Reshaping a minibinder against a bacterial thioredoxin domain-containing protein

The starting design was an 82-residue helical minibinder that lay against the C-terminal region of its target, a bacterial thioredoxin domain-containing protein. Every structure and outcome described here is a computational prediction, and none comes from an assay.

Target sequence: MRTPTALSLLLLGLSPLTWACKSEPPPAYVRLQGTAPTVADAPPSRALLIVFWASWCPPCRQETPQLVALAQAPPEDLQVVVFSHDETPQAVESFFKGPPPAPLHLRLDVDKRAGDAFGVDQLPVSVLLVDGRQVARFSGPREWDAGAMRRLLERLIREPPPSAPRPLD

Starting binder: EEEEEEEEGEFSEEALEEMFEELMEFIELVIDALGAYDGPEFRAWRIEMFMDMVEDFAEEYGGVSPEEVERMKERFIRELRQ

Structure prediction before any mutation:
Amino acid sequence: MRTPTALSLLLLGLSPLTWACKSEPPPAYVRLQGTAPTVADAPPSRALLIVFWASWCPPCRQETPQLVALAQAPPEDLQVVVFSHDETPQAVESFFKGPPPAPLHLRLDVDKRAGDAFGVDQLPVSVLLVDGRQVARFSGPREWDAGAMRRLLERLIREPPPSAPRPLD
Amino acid sequence: EEEEEEEEGEFSEEALEEMFEELMEFIELVIDALGAYDGPEFRAWRIEMFMDMVEDFAEEYGGVSPEEVERMKERFIRELRQ
């Protein structure tokens, strides 16, 4: 008249719900130096103008002729690198009516991982790195070939602003 | 008679005002690009850069007298404090 009730303890706790807190690694062509992103296969140059761009983006198209002119005759120590948010190389080639101009060093950022690493949420955005440090960020299109703009870039490369202390070293 | 009229500038007051407004517009673009970092060394560096930009801007326009350049620098400093 007395049966012991055996309670089966299913203590299979599922993994913690916080499994998704891990950051995605940066793309292979983007490296982290400390906490700041950089470009792994950039042209050998003391300064990089990193441009986030797309052929479907009207303000990107607006600045492209001047960006090309800058890249074809850059200030000393400057190279341009373009990250395209186009989905296919064919979209880029359709815009340029051929391969993109070689001085742009253009590459696709298909899943936007380079854009995410540089905190890009709208296009175009351009980031100037000097000696591996971000010294300026330009949101929106710019007149890259204008004399004032070229002199600004030359000044920032020659005498970059003082750096803030790094939070981690 | 002392003639202080050397024809160094061809600019009307309206042309100087337009030039100053173009300069300020570009300077605002530069301030935005440099971000919100703040510190005494950065502020000193930025002022030097802006003073050089006033001189470069005046040189590119041509015909701006040294006195007009100095007035532009003084006006620029006043505008930054607002």

On the binder's first helix, Phe26 rested on the target's Ala148, Met149 and Leu152, with Val30 also against Leu152. Binder Leu29 met the target's Phe138 and Arg142, and binder Ala33 touched Phe138 while forming a backbone hydrogen bond with the target's Arg137.

The binder's Tyr37, Glu41, Phe42 and Trp45 lined the target's proline-rich tail, where Trp45 also hydrogen-bonded to the backbone of Glu159. Along the second helix, binder Met49 and Asp52 faced the target's Arg155, and binder Asp56 and Glu60 faced its Arg151. Each round altered the best design so far, called the reference, and was compared with it.

In round one, the sequence with glycine in place of Ala33 was predicted to bind far more loosely. The binder shifted, and position 33 lost both its hydrogen bond to the target's Arg137 and its contact with Phe138, only grazing Gln134, Ala136 and Arg137. New contacts from binder Val30 and Leu34 did not compensate. Glycine lacks alanine's methyl group and makes a helix more flexible, which may have unsettled this particular pose.

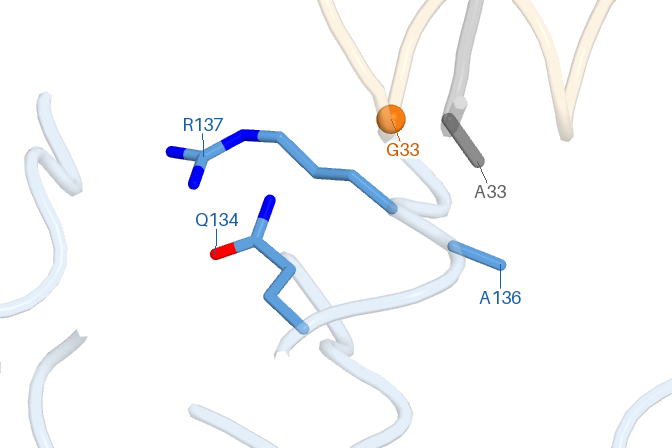
Glycine in place of Ala33 near the target's Gln134, Ala136 and Arg137, with the old binder laid onto the new pose, the old side chain gray, the new residue orange and the target blue. In every panel, a dashed line is a polar contact in that particular model; the text follows the consensus of the predictions, so the two can differ.

Round two put tryptophan in place of Leu80, and the computed verdict was unfavorable. Neither residue kept a steady hold on the target from this spot in the binder's third helix, so the contacts do not explain the result.

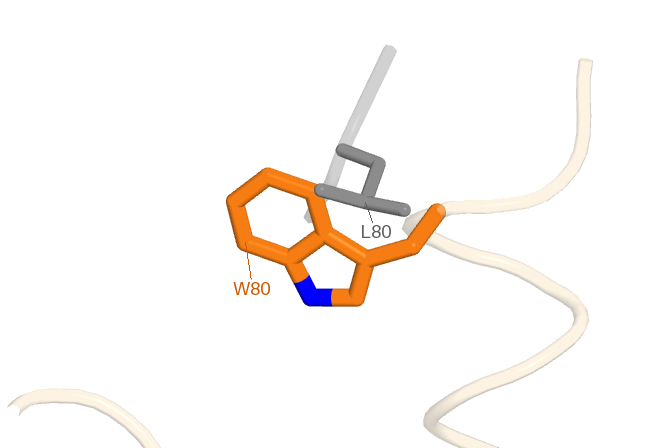
Tryptophan in place of Leu80, with no target residue close enough to be drawn.

With asparagine in place of Met53, the round three binder was expected to bind much more loosely. The methionine, in the second helix, had made no lasting target contact, yet the variant could not be placed on the target with confidence. Perhaps a short polar side chain fitted poorly among the neighbors it had in this design.

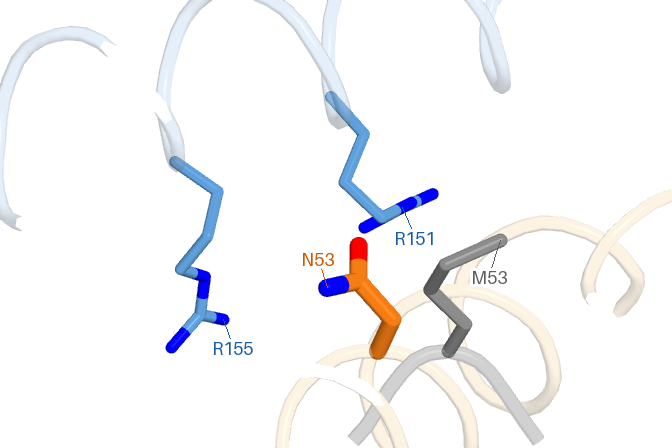
Asparagine in place of Met53, shown with the target's Arg151 and Arg155.

Round four brought leucine in place of Phe26, which greatly hurt predicted binding. The ring had spanned the target's Ala148, Met149 and Leu152, whereas leucine reached only Ala148. Binder Leu29 also lost the target's Phe138, and binder Met49 lost Arg155. This hydrophobic patch seemed to need a broad side chain.

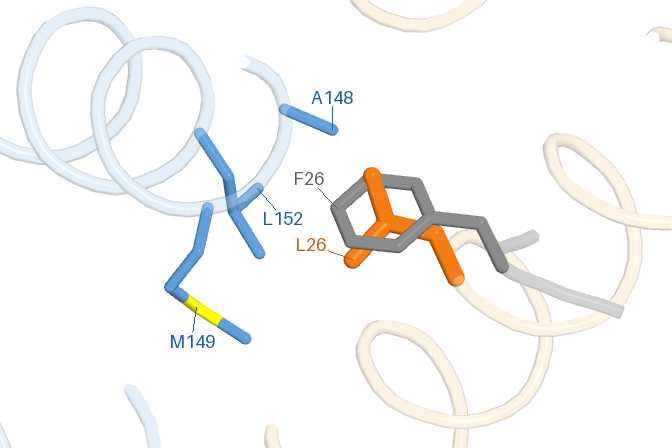
Leucine in place of Phe26 beside the target's Ala148, Met149 and Leu152.

The round five sequence, carrying valine in place of Asp52, was modelled as a far looser binder. Valine still touched the target's Arg155, but having no charge, it could not keep the aspartate's salt bridge. Losing that pairing probably accounted for much of the drop.

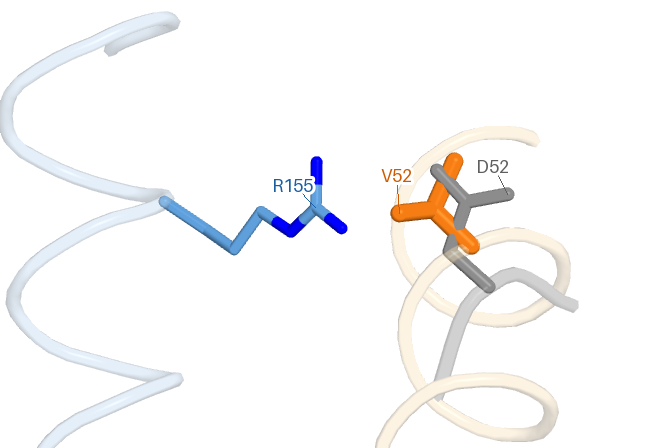
Valine in place of Asp52 next to the target's Arg155.

For glutamate in place of Asp52, in round six, the predicted verdict was favorable. Glutamate kept the salt bridge with the target's Arg155 and added one with Arg158. It carries the same charge as aspartate on a chain one carbon longer, and that reach likely let it serve both arginines. This design became the reference, and Glu52 was carried forward.

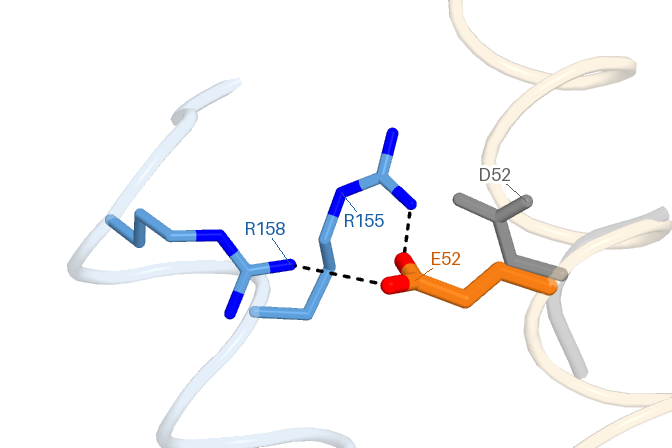
Glutamate in place of Asp52 with the target's Arg155 and Arg158.

As for isoleucine in place of Glu48, round seven predicted much looser binding. The glutamate, on the second helix, had only brushed the target's Arg155, and isoleucine made no steady contact. So small a difference in contacts hardly explains the loss, though removing a negative charge near the target's arginines may have contributed.

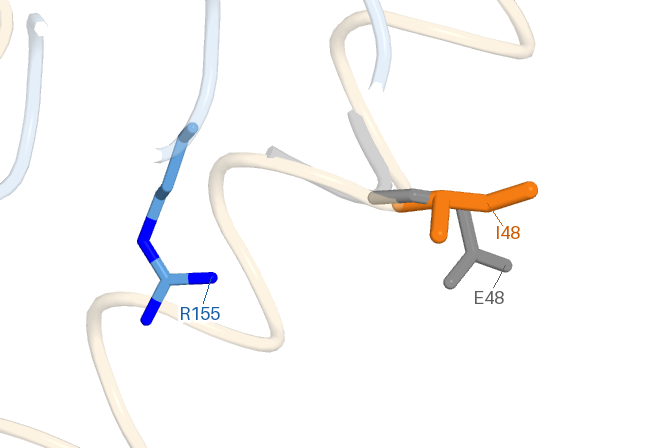
Isoleucine in place of Glu48, shown with the target's Arg155.

Round eight returned to glycine in place of Ala33, now alongside Glu52, and it badly hurt computed binding. Position 33 again gave up its hydrogen bond to the target's Arg137 and its contact with Phe138. The added salt bridge in the reference was evidently not enough to make this change tolerable.

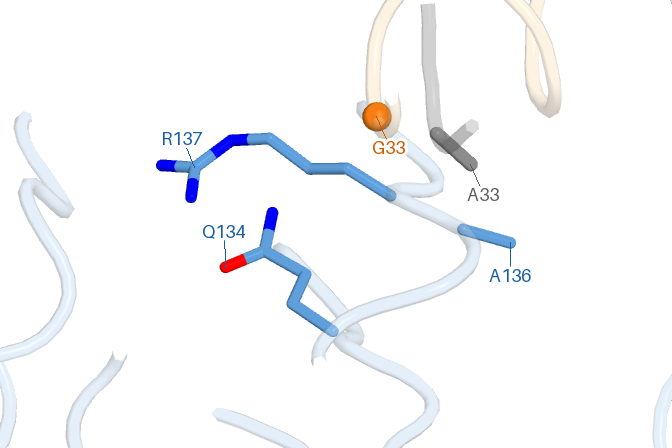
Glycine in place of Ala33 near the target's Gln134, Ala136 and Arg137, with the old binder laid onto the new pose.

In round nine, the sequence containing isoleucine in place of Met49 was predicted to bind more loosely. Both side chains lay against the target's Arg155, and binder Tyr37 even gained a contact with Pro161, so no lost contact accounts for the decline. Possibly the flexible, unbranched methionine followed the surface better than the stiffer isoleucine.

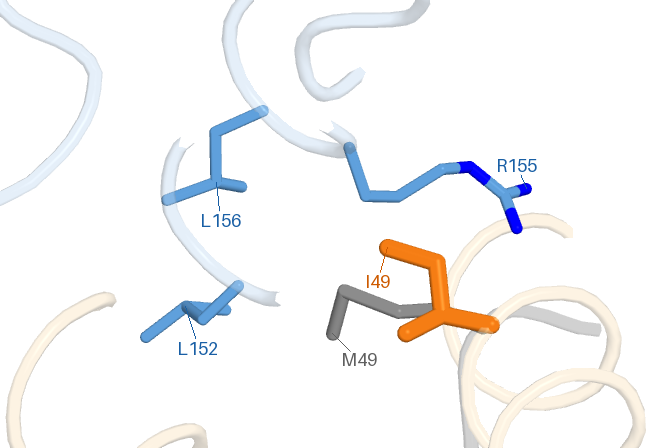
Isoleucine in place of Met49 near the target's Leu152, Arg155 and Leu156.

Round ten tested leucine in place of Phe42, and the modelled verdict was strongly unfavorable. Phenylalanine had sat against the target's Pro161, while leucine only skimmed Pro161 and Pro162. The first helix was affected too: Val30 lost the target's Leu152, and Ala33 traded its hydrogen bond and its Phe138 contact for simple contacts with Ala136 and Arg137. Aromatic rings stack well on proline, and this one may have helped seat the whole binder.

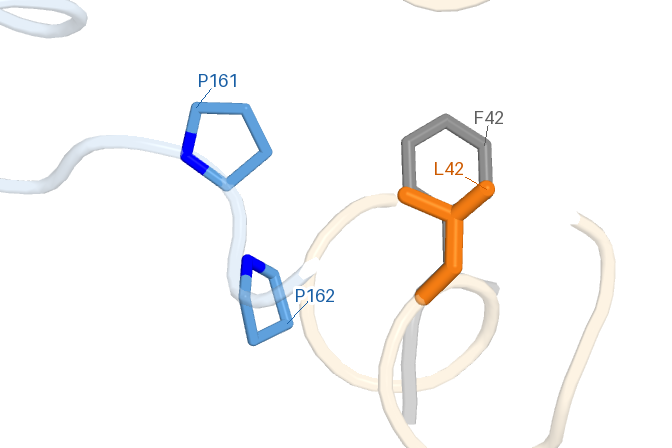
Leucine in place of Phe42 beside the target's Pro161 and Pro162.

Round eleven combined serine in place of Ala33, leucine in place of both Tyr37 and Glu41, and tyrosine in place of Glu60, giving a binder expected to hold far more loosely. No reliable pose emerged. The old residues had touched the target's strand, its tail and, through a salt bridge, its Arg151. With all those sites altered at once, no single change could be blamed.

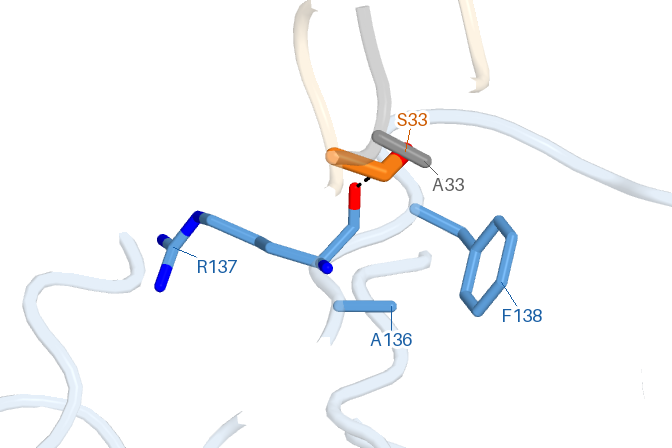
Serine in place of Ala33, shown with the target's Ala136, Arg137 and Phe138.

In round twelve came leucine in place of Phe26, tyrosine in place of both Leu34 and Glu60, and lysine in place of Glu52. Together they severely hurt predicted binding. In a shifted pose, Tyr34 hydrogen-bonded to the target's Arg133 and lay along Val135 and the tail, where leucine had made only glancing contacts. But Leu26 held only the target's Leu152, Tyr60 exchanged the Arg151 salt bridge for a contact with Gly147, and Ala33 lost its hydrogen bond. Lys52 paired with the target's Glu159 but put a positive charge beside Arg155. The losses presumably outweighed the gains, though their separate shares are unknown.

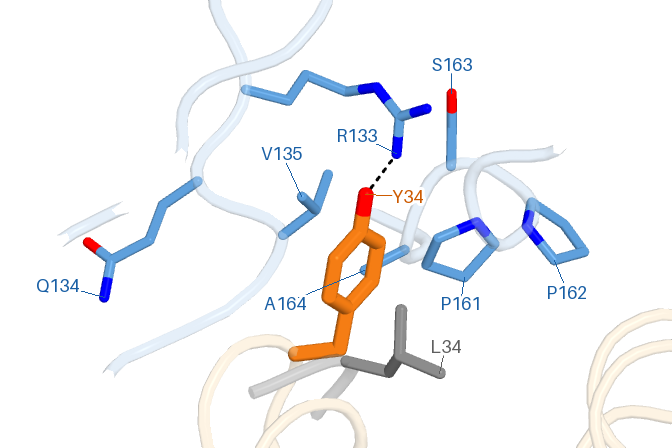
Tyrosine in place of Leu34 with the target's Arg133, Gln134, Val135 and Pro161 through Ala164, the old binder laid onto the new pose.

The round thirteen sequence had serine in place of Phe26, methionine in place of Glu41, glutamate in place of Met49 and aspartate in place of Glu60, and was computed to bind far more loosely. Its position on the target was uncertain, leaving no new contacts to read. Removing the Phe26 ring is a plausible cause, given round four, but the other changes also replaced residues that had touched the target's Pro162, Arg155 and Arg151.

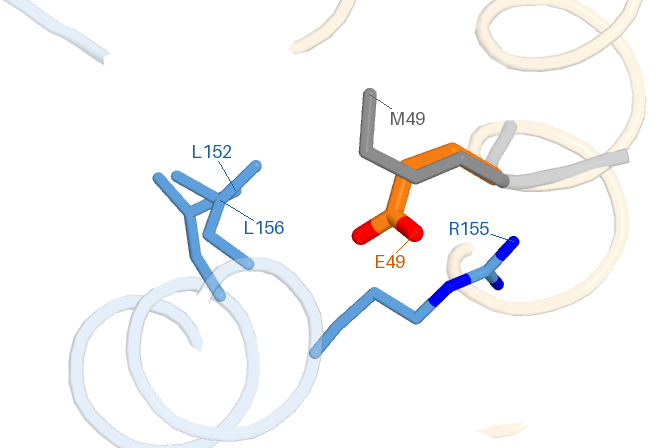
Glutamate in place of Met49 near the target's Leu152, Arg155 and Leu156, with the variant laid onto the earlier design's pose.

Round fourteen used leucine in place of Tyr37, isoleucine in place of Glu41, tyrosine in place of Glu48 and threonine in place of Asp56, and the predicted verdict was heavily unfavorable. This variant also lacked a trustworthy pose. It altered contacts with the target's tail and Arg151 while stripping negative charge from a binder that faced several arginines. Either effect could have mattered.

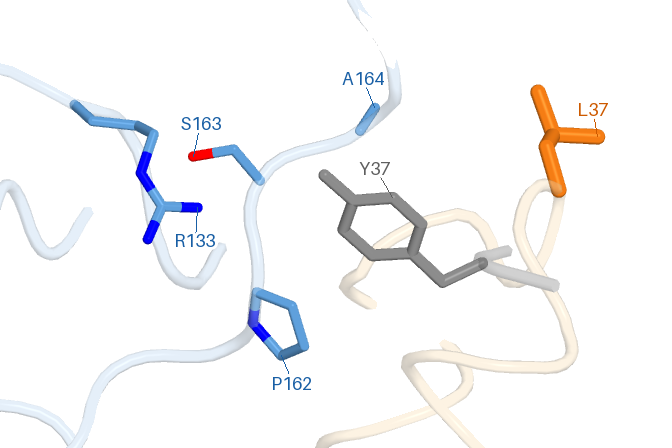
Leucine in place of Tyr37 near the target's Arg133, Pro162, Ser163 and Ala164, with the variant laid onto the earlier design's pose.

With glycine in place of Ala33, asparagine in place of Met53, glutamine in place of Asp56 and valine in place of Phe57, the round fifteen binder was predicted to bind more tightly. This time Gly33 kept the backbone hydrogen bond to the target's Arg137, though not the Phe138 contact. Asn53 made a new hydrogen bond to the target's Arg151, and Gln56 rested on that arginine as aspartate had. Phe57 had touched the target's Ala148, whereas Val57 merely grazed Arg151. On the first helix, Phe26 traded the target's Met149 for Arg151, and Leu29 moved from Phe138 and Arg142 to Ala148 and Met149.

Gly33 and Asn53 had each fared very poorly alone, so their effects appear to depend on their surroundings. The smaller Val57 may have made room for a repacking that suited them, but no variant isolated that. All four changes were kept in the new reference.

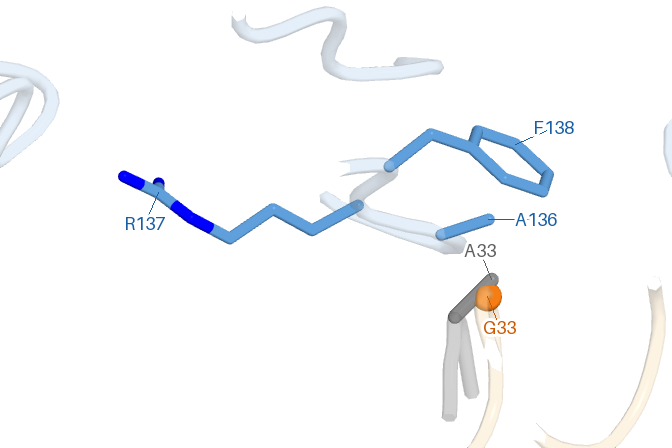
Glycine in place of Ala33 with the target's Ala136, Arg137 and Phe138.

That design, carrying Gly33, Glu52, Asn53, Gln56 and Val57, was the best overall. It had a confidently modelled interface and was predicted to bind far better than the start.

Final binder: EEEEEEEEGEFSEEALEEMFEELMEFIELVIDGLGAYDGPEFRAWRIEMFMENVEQVAEEYGGVSPEEVERMKERFIRELRQ

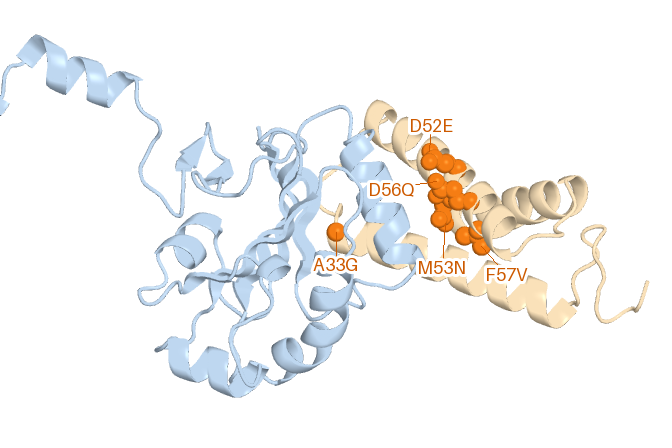
The whole final complex, with the target pale blue, the binder pale orange and the side chains that differ from the start as orange spheres.

Against this target, the predictions favor a broad aromatic side chain at binder position 26, with Leu29 and Val30 helping to cover the target's hydrophobic patch around Ala148 and Leu152. They favor another ring at position 42 against the target's Pro161. Binder Tyr37 and Trp45 also lined that tail, though Tyr37 was never changed alone and Trp45 was never changed at all. Position 33 did best with a small residue, in a setting that preserved its backbone hydrogen bond to the target's Arg137.

Opposite the target's Arg155 and Arg158, the predictions favor glutamate at binder position 52, with Glu48 and a flexible Met49 left in place. Around the target's Arg151, the best design used polar Asn53 and Gln56 and acidic Glu60. The models argue against shrinking the rings at 26 and 42, removing negative charge near Arg155, putting tryptophan at 80, or adopting Gly33 or Asn53 without the changes that accompanied them.